Designing a minibinder against an MmcQ/YjbR family DNA-binding protein

The target is an MmcQ/YjbR family DNA-binding protein from Bacteroidota: MNIEQIRAYCLSKKGTSESFPFDESTLVFKVLNKMFLLAPLSLWDKGEATITLKCDPDYTMELRATYQSIYAGPYVSNKHWNTICIYKGELKPEFIKDLIDHSYNMVVKGMTKKMQEQLKNISNF

The starting design is a 65-residue minibinder: MSPSSEELAEARREMEEAVREVVERARREGWSKEELKKALFAVGFEFIEKYDLEEDFKEILRKFQ

The two are predicted to dock like this:
Amino acid sequence: MNIEQIRAYCLSKKGTSESFPFDESTLVFKVLNKMFLLAPLSLWDKGEATITLKCDPDYTMELRATYQSIYAGPYVSNKHWNTICIYKGELKPEFIKDLIDHSYNMVVKGMTKKMQEQLKNISNF
Amino acid sequence: MSPSSEELAEARREMEEAVREVVERARREGWSKEELKKALFAVGFEFIEKYDLEEDFKEILRKFQ
């Protein structure tokens, strides 16, 4: 998967926006202003494509034990955020999309019911 | 969970203090640009993820430029 495919997949989801909240090269996708995917574009330019995703803590432990390409997210709680080394080629595109879905859903589950209702009423047009 | 306006105000003050401490320590200890960037990222991620304070974080960073 390339960065344009990641971007297109993320933006196809309801309530998604993109921004650079930390510096000029860290692309972040949010759902209703809550982060669910980070992509350090400087690493993508070097052929070291990675993304960082939110994950259920128990599933996080399973993923890190199963895949060499999955680590704790940088500089934050190791329980909830995984870094996926896409450039290593271990993970199939369909599985990467499943992990993105999981991150999006985890973030949505953490929202208030009011925010979840807002999300249901959003049109992606 | 929606934080109260008091919780958000306190979180903003804590974030600004955390940024100040990182910047002052980096200056005293002669950190590289990479070391400073990593430490500021960690502060920003914590507060943005928990309190949605992206605009506040950017504003605070401009103060310490």

The site is a largely hydrophobic patch formed by target P21, F22, M35, L38, Y75, V76 and W81, along with polar residues such as D23, K30, N33 and K54. The binder meets it with its second and third helices. Every structure and every effect on binding described here is computed rather than measured. Each trial mutates the running best, which at first is the starting design.

1. How does the E54L, F57M variant fare against the starting design? It is predicted to fare far worse. Beforehand, binder E54 forms a salt bridge with target K30 and rests against P21, while binder F57 lies on target F22. Leucine cannot pair with a charge, and methionine gives up the aromatic ring. Either loss could explain why the variant has no reliable placement on the target.

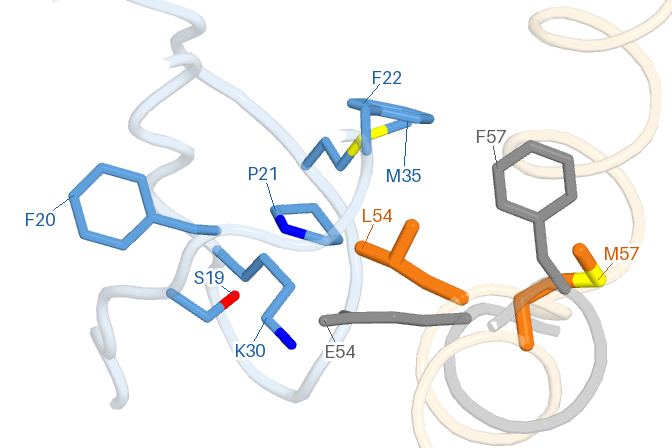
Binder E54L and F57M near target P21, F22 and K30, with old side chains gray, new ones orange and target residues blue. Throughout, dashed lines are the polar contacts of just the one model drawn; the discussion ignores those that don't recur across predictions.

2. Does the K50E, F64L variant enhance binding? No, it reduces predicted binding, and its position on the target becomes uncertain. Binder K50 only grazes target K34, and binder F64 has no lasting contact with the target. These contacts do not explain the decline, particularly as a glutamate might seem a good neighbour for a lysine.

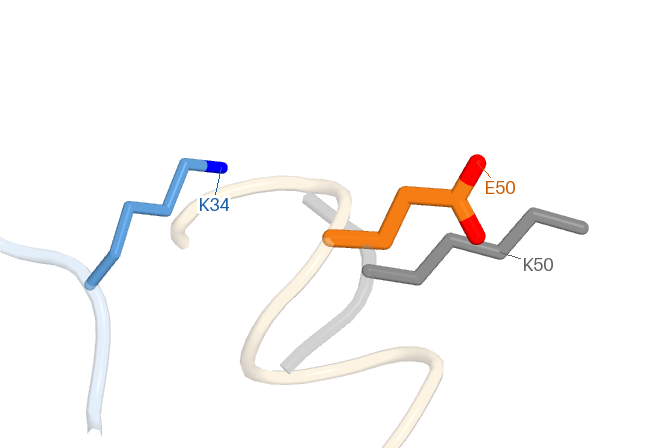
Binder K50E beside target K34.

3. What is the expected affinity change for A42M, D52G? An increase, and the variant becomes the running best. Both mutated positions actually loosen their contacts: binder M42 only brushes target Y75, where alanine packed, and G52 loses the aspartate's hydrogen bond to target N33. However, binder E49 gains a backbone hydrogen bond with target K34. A flexible glycine in the loop may let the end of the second helix settle differently, though neither mutation is tested alone.

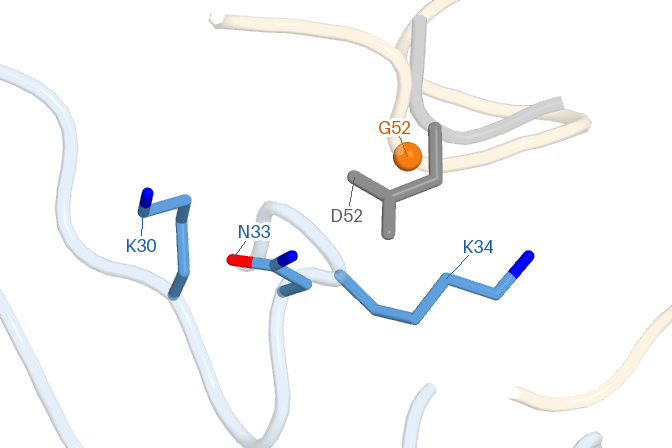
Binder D52G with target K30, N33 and K34.

4. Would P3S, W31L, K37R, E49A be preferred over the running best? No, the running best is predicted to bind better. Binder positions 3 and 31 have no steady target contact before or after. R37 keeps the positive charge but loses the lysine's salt bridge to target D23. A49 loses the glutamate's hydrogen bonds to target W81 and K34, and only skims M35 and W81. The lost polar contacts are the likeliest cause.

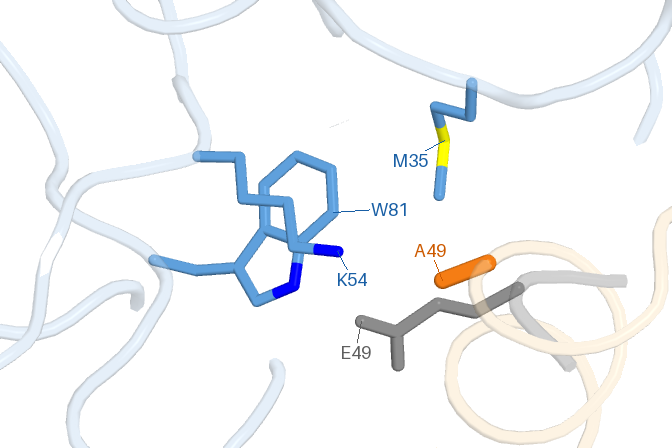
Binder E49A with target M35, K54 and W81.

5. How does K37H, K38L, G44M, E54M compare with the running best? It fares far worse in the prediction, with no dependable bound arrangement. Binder K37 and E54 had formed salt bridges with target D23 and K30, and binder K38 had leaned on target Y75. Methionine also adds bulk at binder position 44, where glycine just reached target F22. Lost charge pairing and crowding are both plausible causes.

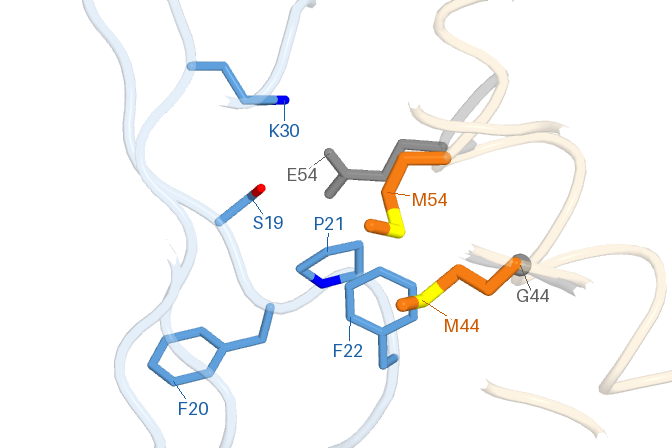
Binder E54M and G44M, laid onto the earlier design's pose, with target S19, P21, F22 and K30.

6. Does M1S, S2N, A39Q, I48L enhance binding? Yes, predicted binding improves, and all four mutations are carried forward. Binder L48 keeps the isoleucine's contacts with target F22 and M35 and also reaches P21, perhaps because leucine branches farther from the backbone. Binder N2 sits against target T112 and M115, which serine only grazed. Binder S1 brushes T112, and Q39 makes no steady contact. Closer packing at position 2, position 48 or both may account for the gain.

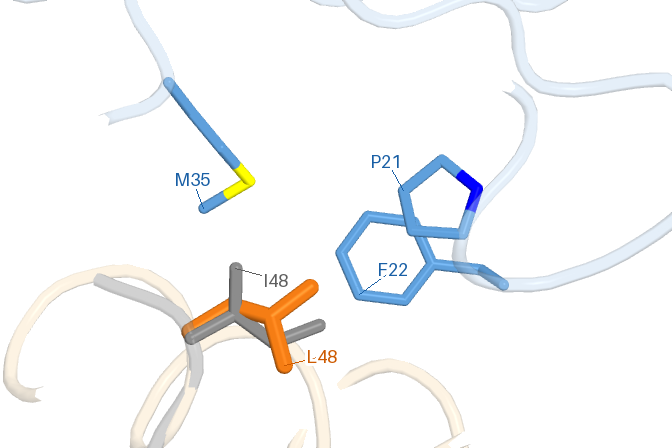
Binder I48L with target P21, F22 and M35.

7. What affinity change is expected for F45L, L48A, E49R, K58Q? A large decrease, and the binder can no longer be placed with confidence. Binder F45 had spanned target F22, M35, L38, V76 and W81, with L48 packed alongside it, so smaller side chains probably leave that patch poorly covered. Arginine reverses the charge of binder E49, which in the running best pairs with target K54 and hydrogen-bonds to W81. Binder K58, which rested on target P21, changes too, so no single cause can be assigned.

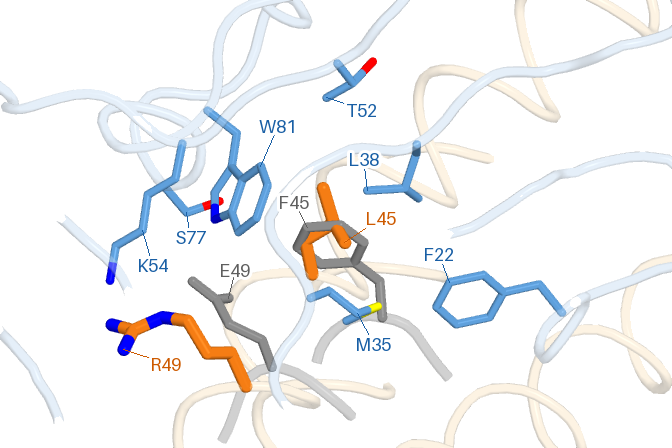
Binder F45L and E49R with target F22, M35, L38, K54 and W81.

8. Would N2S, M42F, E49S, K58V be preferred for engaging the target? No, the running best is modelled to bind far better. Every replaced residue had a target partner: binder N2 had T112 and M115, M42 had come to pack against Y75, E49 had K54 and W81, and K58 had P21. Serine is probably too short to stand in for glutamate, but the variant's placement is too uncertain to show what the new side chains do.

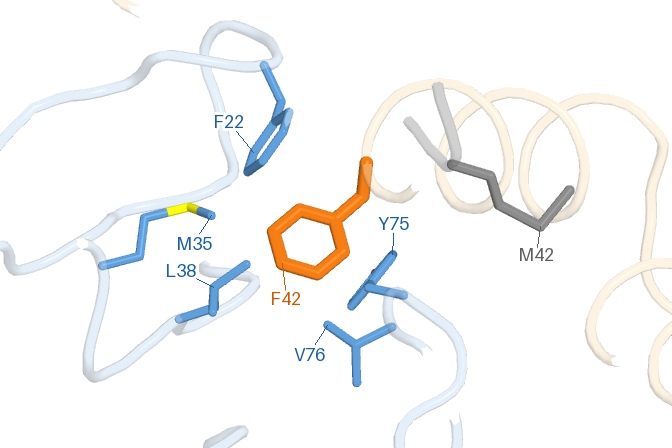
Binder M42F with target F22, L38, Y75 and V76.

9. How does N2F, E46W, K50I, K58M fare against the running best? Far worse, by prediction, with no clear binding position. Binder N2 had contacted target T112 and M115, K50 had a backbone hydrogen bond with target K34, and K58 had touched target P21. Binder E46 had no steady partner. All four mutations turn polar side chains hydrophobic, which suggests that a greasier surface is not enough to help here.

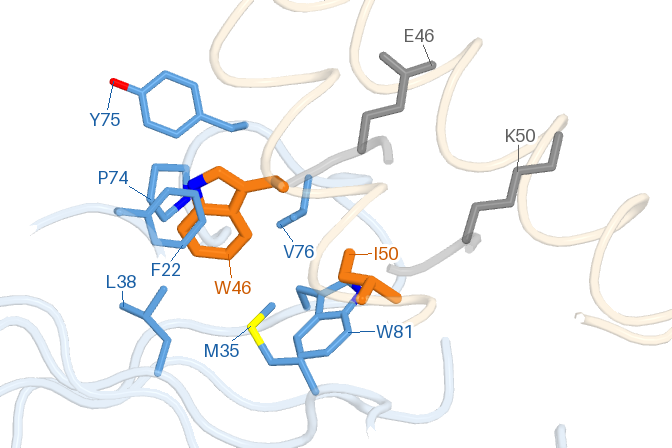
Binder E46W and K50I with target M35, Y75, V76 and W81.

10. Does K37E, F45W, E46Y, E54S enhance binding? No, it greatly reduces predicted binding and leaves the complex ill defined. Binder E37 would repel target D23, the lysine's former partner, and S54 cannot keep the salt bridge to target K30. Tryptophan may also be too large for the hydrophobic patch that binder F45 covers. Binder position 46 has no steady contact to lose.

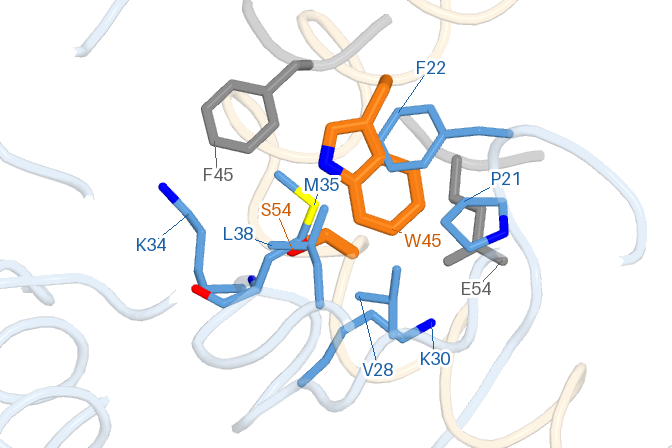
Binder F45W and E54S, laid onto the earlier design's pose, with target P21, F22, K30, M35 and L38.

11. What is the expected affinity change for K33E, F57Y? None to speak of, so the running best stays. Binder position 33 makes no steady contact with either charge, and Y57 lies on target F22 as phenylalanine did. Binder K58 loses its contact with target P21. The retained ring seems to do the same job, with the added hydroxyl tolerated.

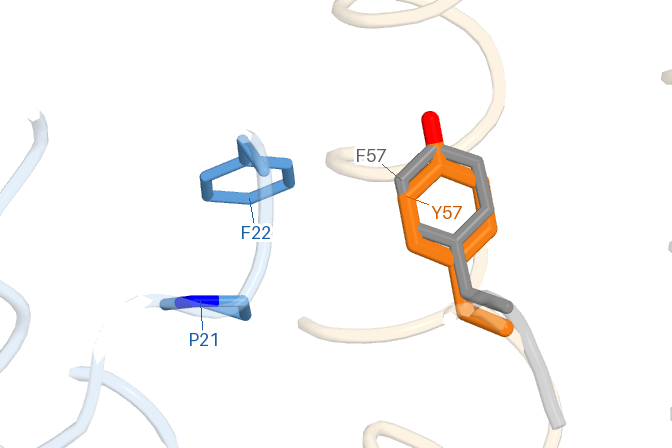
Binder F57Y with target P21 and F22.

12. Would E46L, E49R be preferred over the running best? No, the running best is predicted to bind far better, and the variant finds no convincing fit. Binder E46 has no steady target contact, whereas E49 engages target K54 and W81. Suspicion therefore falls on the arginine, which brings a positive charge toward a lysine and cannot accept a hydrogen bond from tryptophan. A contribution from E46L remains possible.

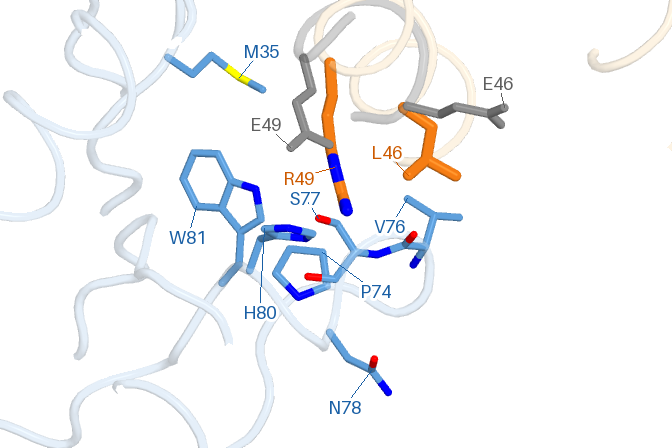
Binder E49R and E46L, laid onto the earlier design's pose, with target M35, V76, N78 and W81.

13. How does K37R, M42R, E46T, E49I fare? It is predicted to fare far worse than the running best, with its placement unresolved. Isoleucine cannot make the salt bridge and hydrogen bond that binder E49 offers target K54 and W81. Arginines replace binder M42, which lay against target Y75, and K37, which paired with target D23. Position 46 had no steady partner. As in trial 4, positions 37 and 49 change together, so their effects cannot be separated.

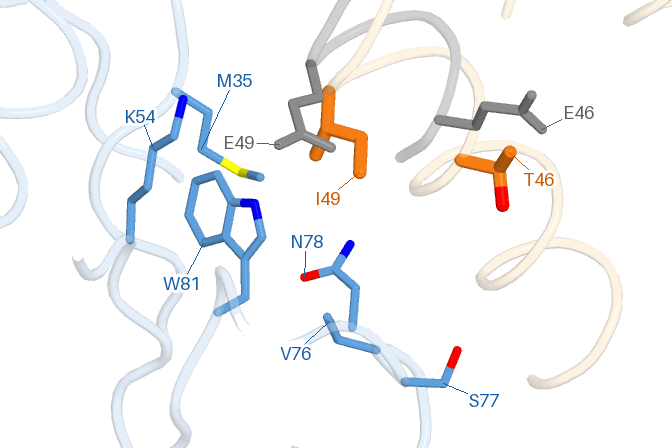
Binder E49I and E46T with target M35, K54, V76 and W81.

14. Does E46F, E49R, F57D, L61V enhance binding? No, computed binding falls sharply, and no trustworthy complex emerges. Besides changing the uncommitted position 46, the variant again reverses the charge facing target K54. It also alters two neighbours of target F22: binder F57, which packed against it, and L61, which skimmed it. A small, charged aspartate is probably a poor partner for that ring.

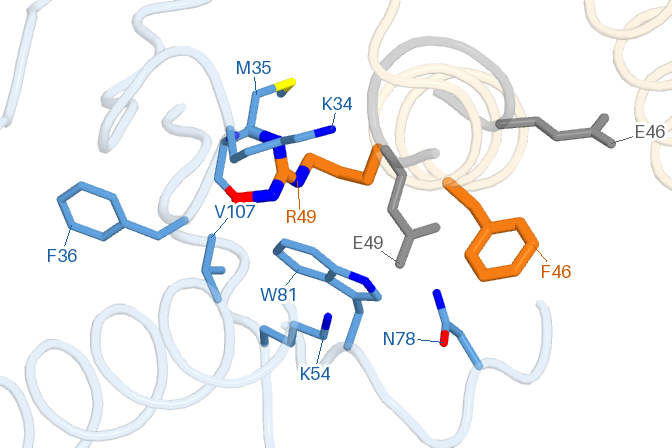
Binder E49R and E46F with target K34, M35, K54 and W81.

15. What affinity change is expected for E46S, L48F, E49R, L61E? A large decrease, with the binder's position again in doubt. Phenylalanine may crowd the space that binder L48 fills among target P21, F22 and M35, and binder E61 would bring a charge near F22. Position 46 had no steady contact. Every variant so far containing E49R has done far worse, so this trial says little about the other mutations on their own.

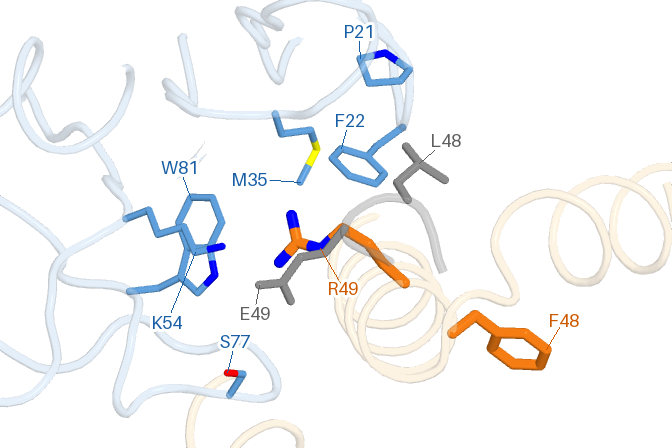
Binder E49R and L48F with target P21, F22, M35, K54 and W81.

16. Would P3F, K33E, E46R, F57Y be preferred over the running best? Yes, it is predicted to bind better, and all four mutations are kept. Binder Y57 maintains the packing against target F22, positions 3, 33 and 46 have no steady contact before or after, and binder E49 loses its salt bridge with target K54. Since K33E and F57Y together made little difference in trial 11, the gain appears to need P3F, E46R or both. The contacts do not reveal why.

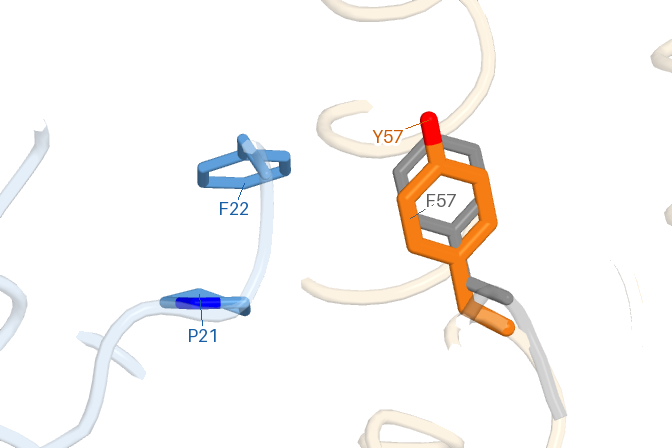
Binder F57Y beside target P21 and F22.

The overall best is the design from trial 16, predicted to bind far better than the start and with a confidently modelled interface. It carries M1S, S2N, P3F, K33E, A39Q, A42M, E46R, I48L, D52G and F57Y.

Its sequence is: SNFSSEELAEARREMEEAVREVVERARREGWSEEELKKQLFMVGFRFLEKYGLEEDYKEILRKFQ

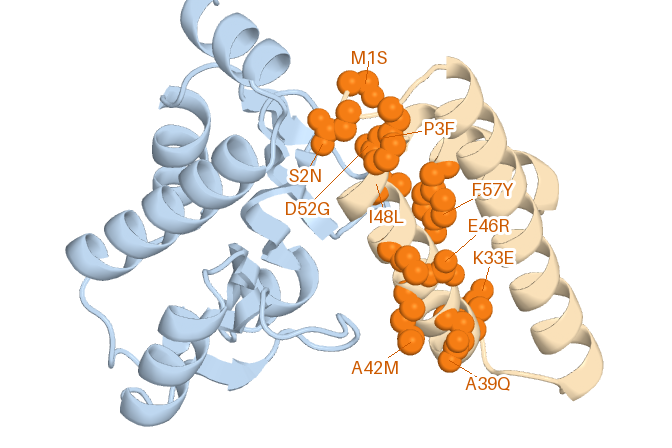
The whole final complex, with the target pale blue, the binder pale orange and the side chains that differ from the start as orange spheres.

For this target, the predictions favor a closely fitted hydrophobic centre. Binder F41 and F45 cover target F22, L38 and V76, with F41 also reaching Y75 and F45 reaching M35 and W81. Leucine at binder position 48 fits against target P21, F22 and M35, and either phenylalanine or tyrosine at 57 suits target F22. Binder K38 and M42 rest on target Y75.

Around that centre, the predictions favor specific polar partners. Binder E54 pairs with target K30 and hydrogen-bonds to S19. Binder E49 hydrogen-bonds to target W81, while its salt bridge to target K54 appears dispensable. Binder E49 and K50 also make backbone hydrogen bonds with target K34, and binder N2 bonds to the backbone of target T112. Asparagine at 2, leucine at 48 and glycine at 52 each accompany a gain, though none is tested alone.

The predictions argue against replacing either glutamate at binder positions 49 and 54, shrinking or enlarging F45 or L48, placing acidic side chains beside target F22, and making polar positions hydrophobic wholesale. Because every trial combines mutations, these cautions are inferences, and they are best supported for E49 and E54, where every variant with a replacement is predicted to bind worse.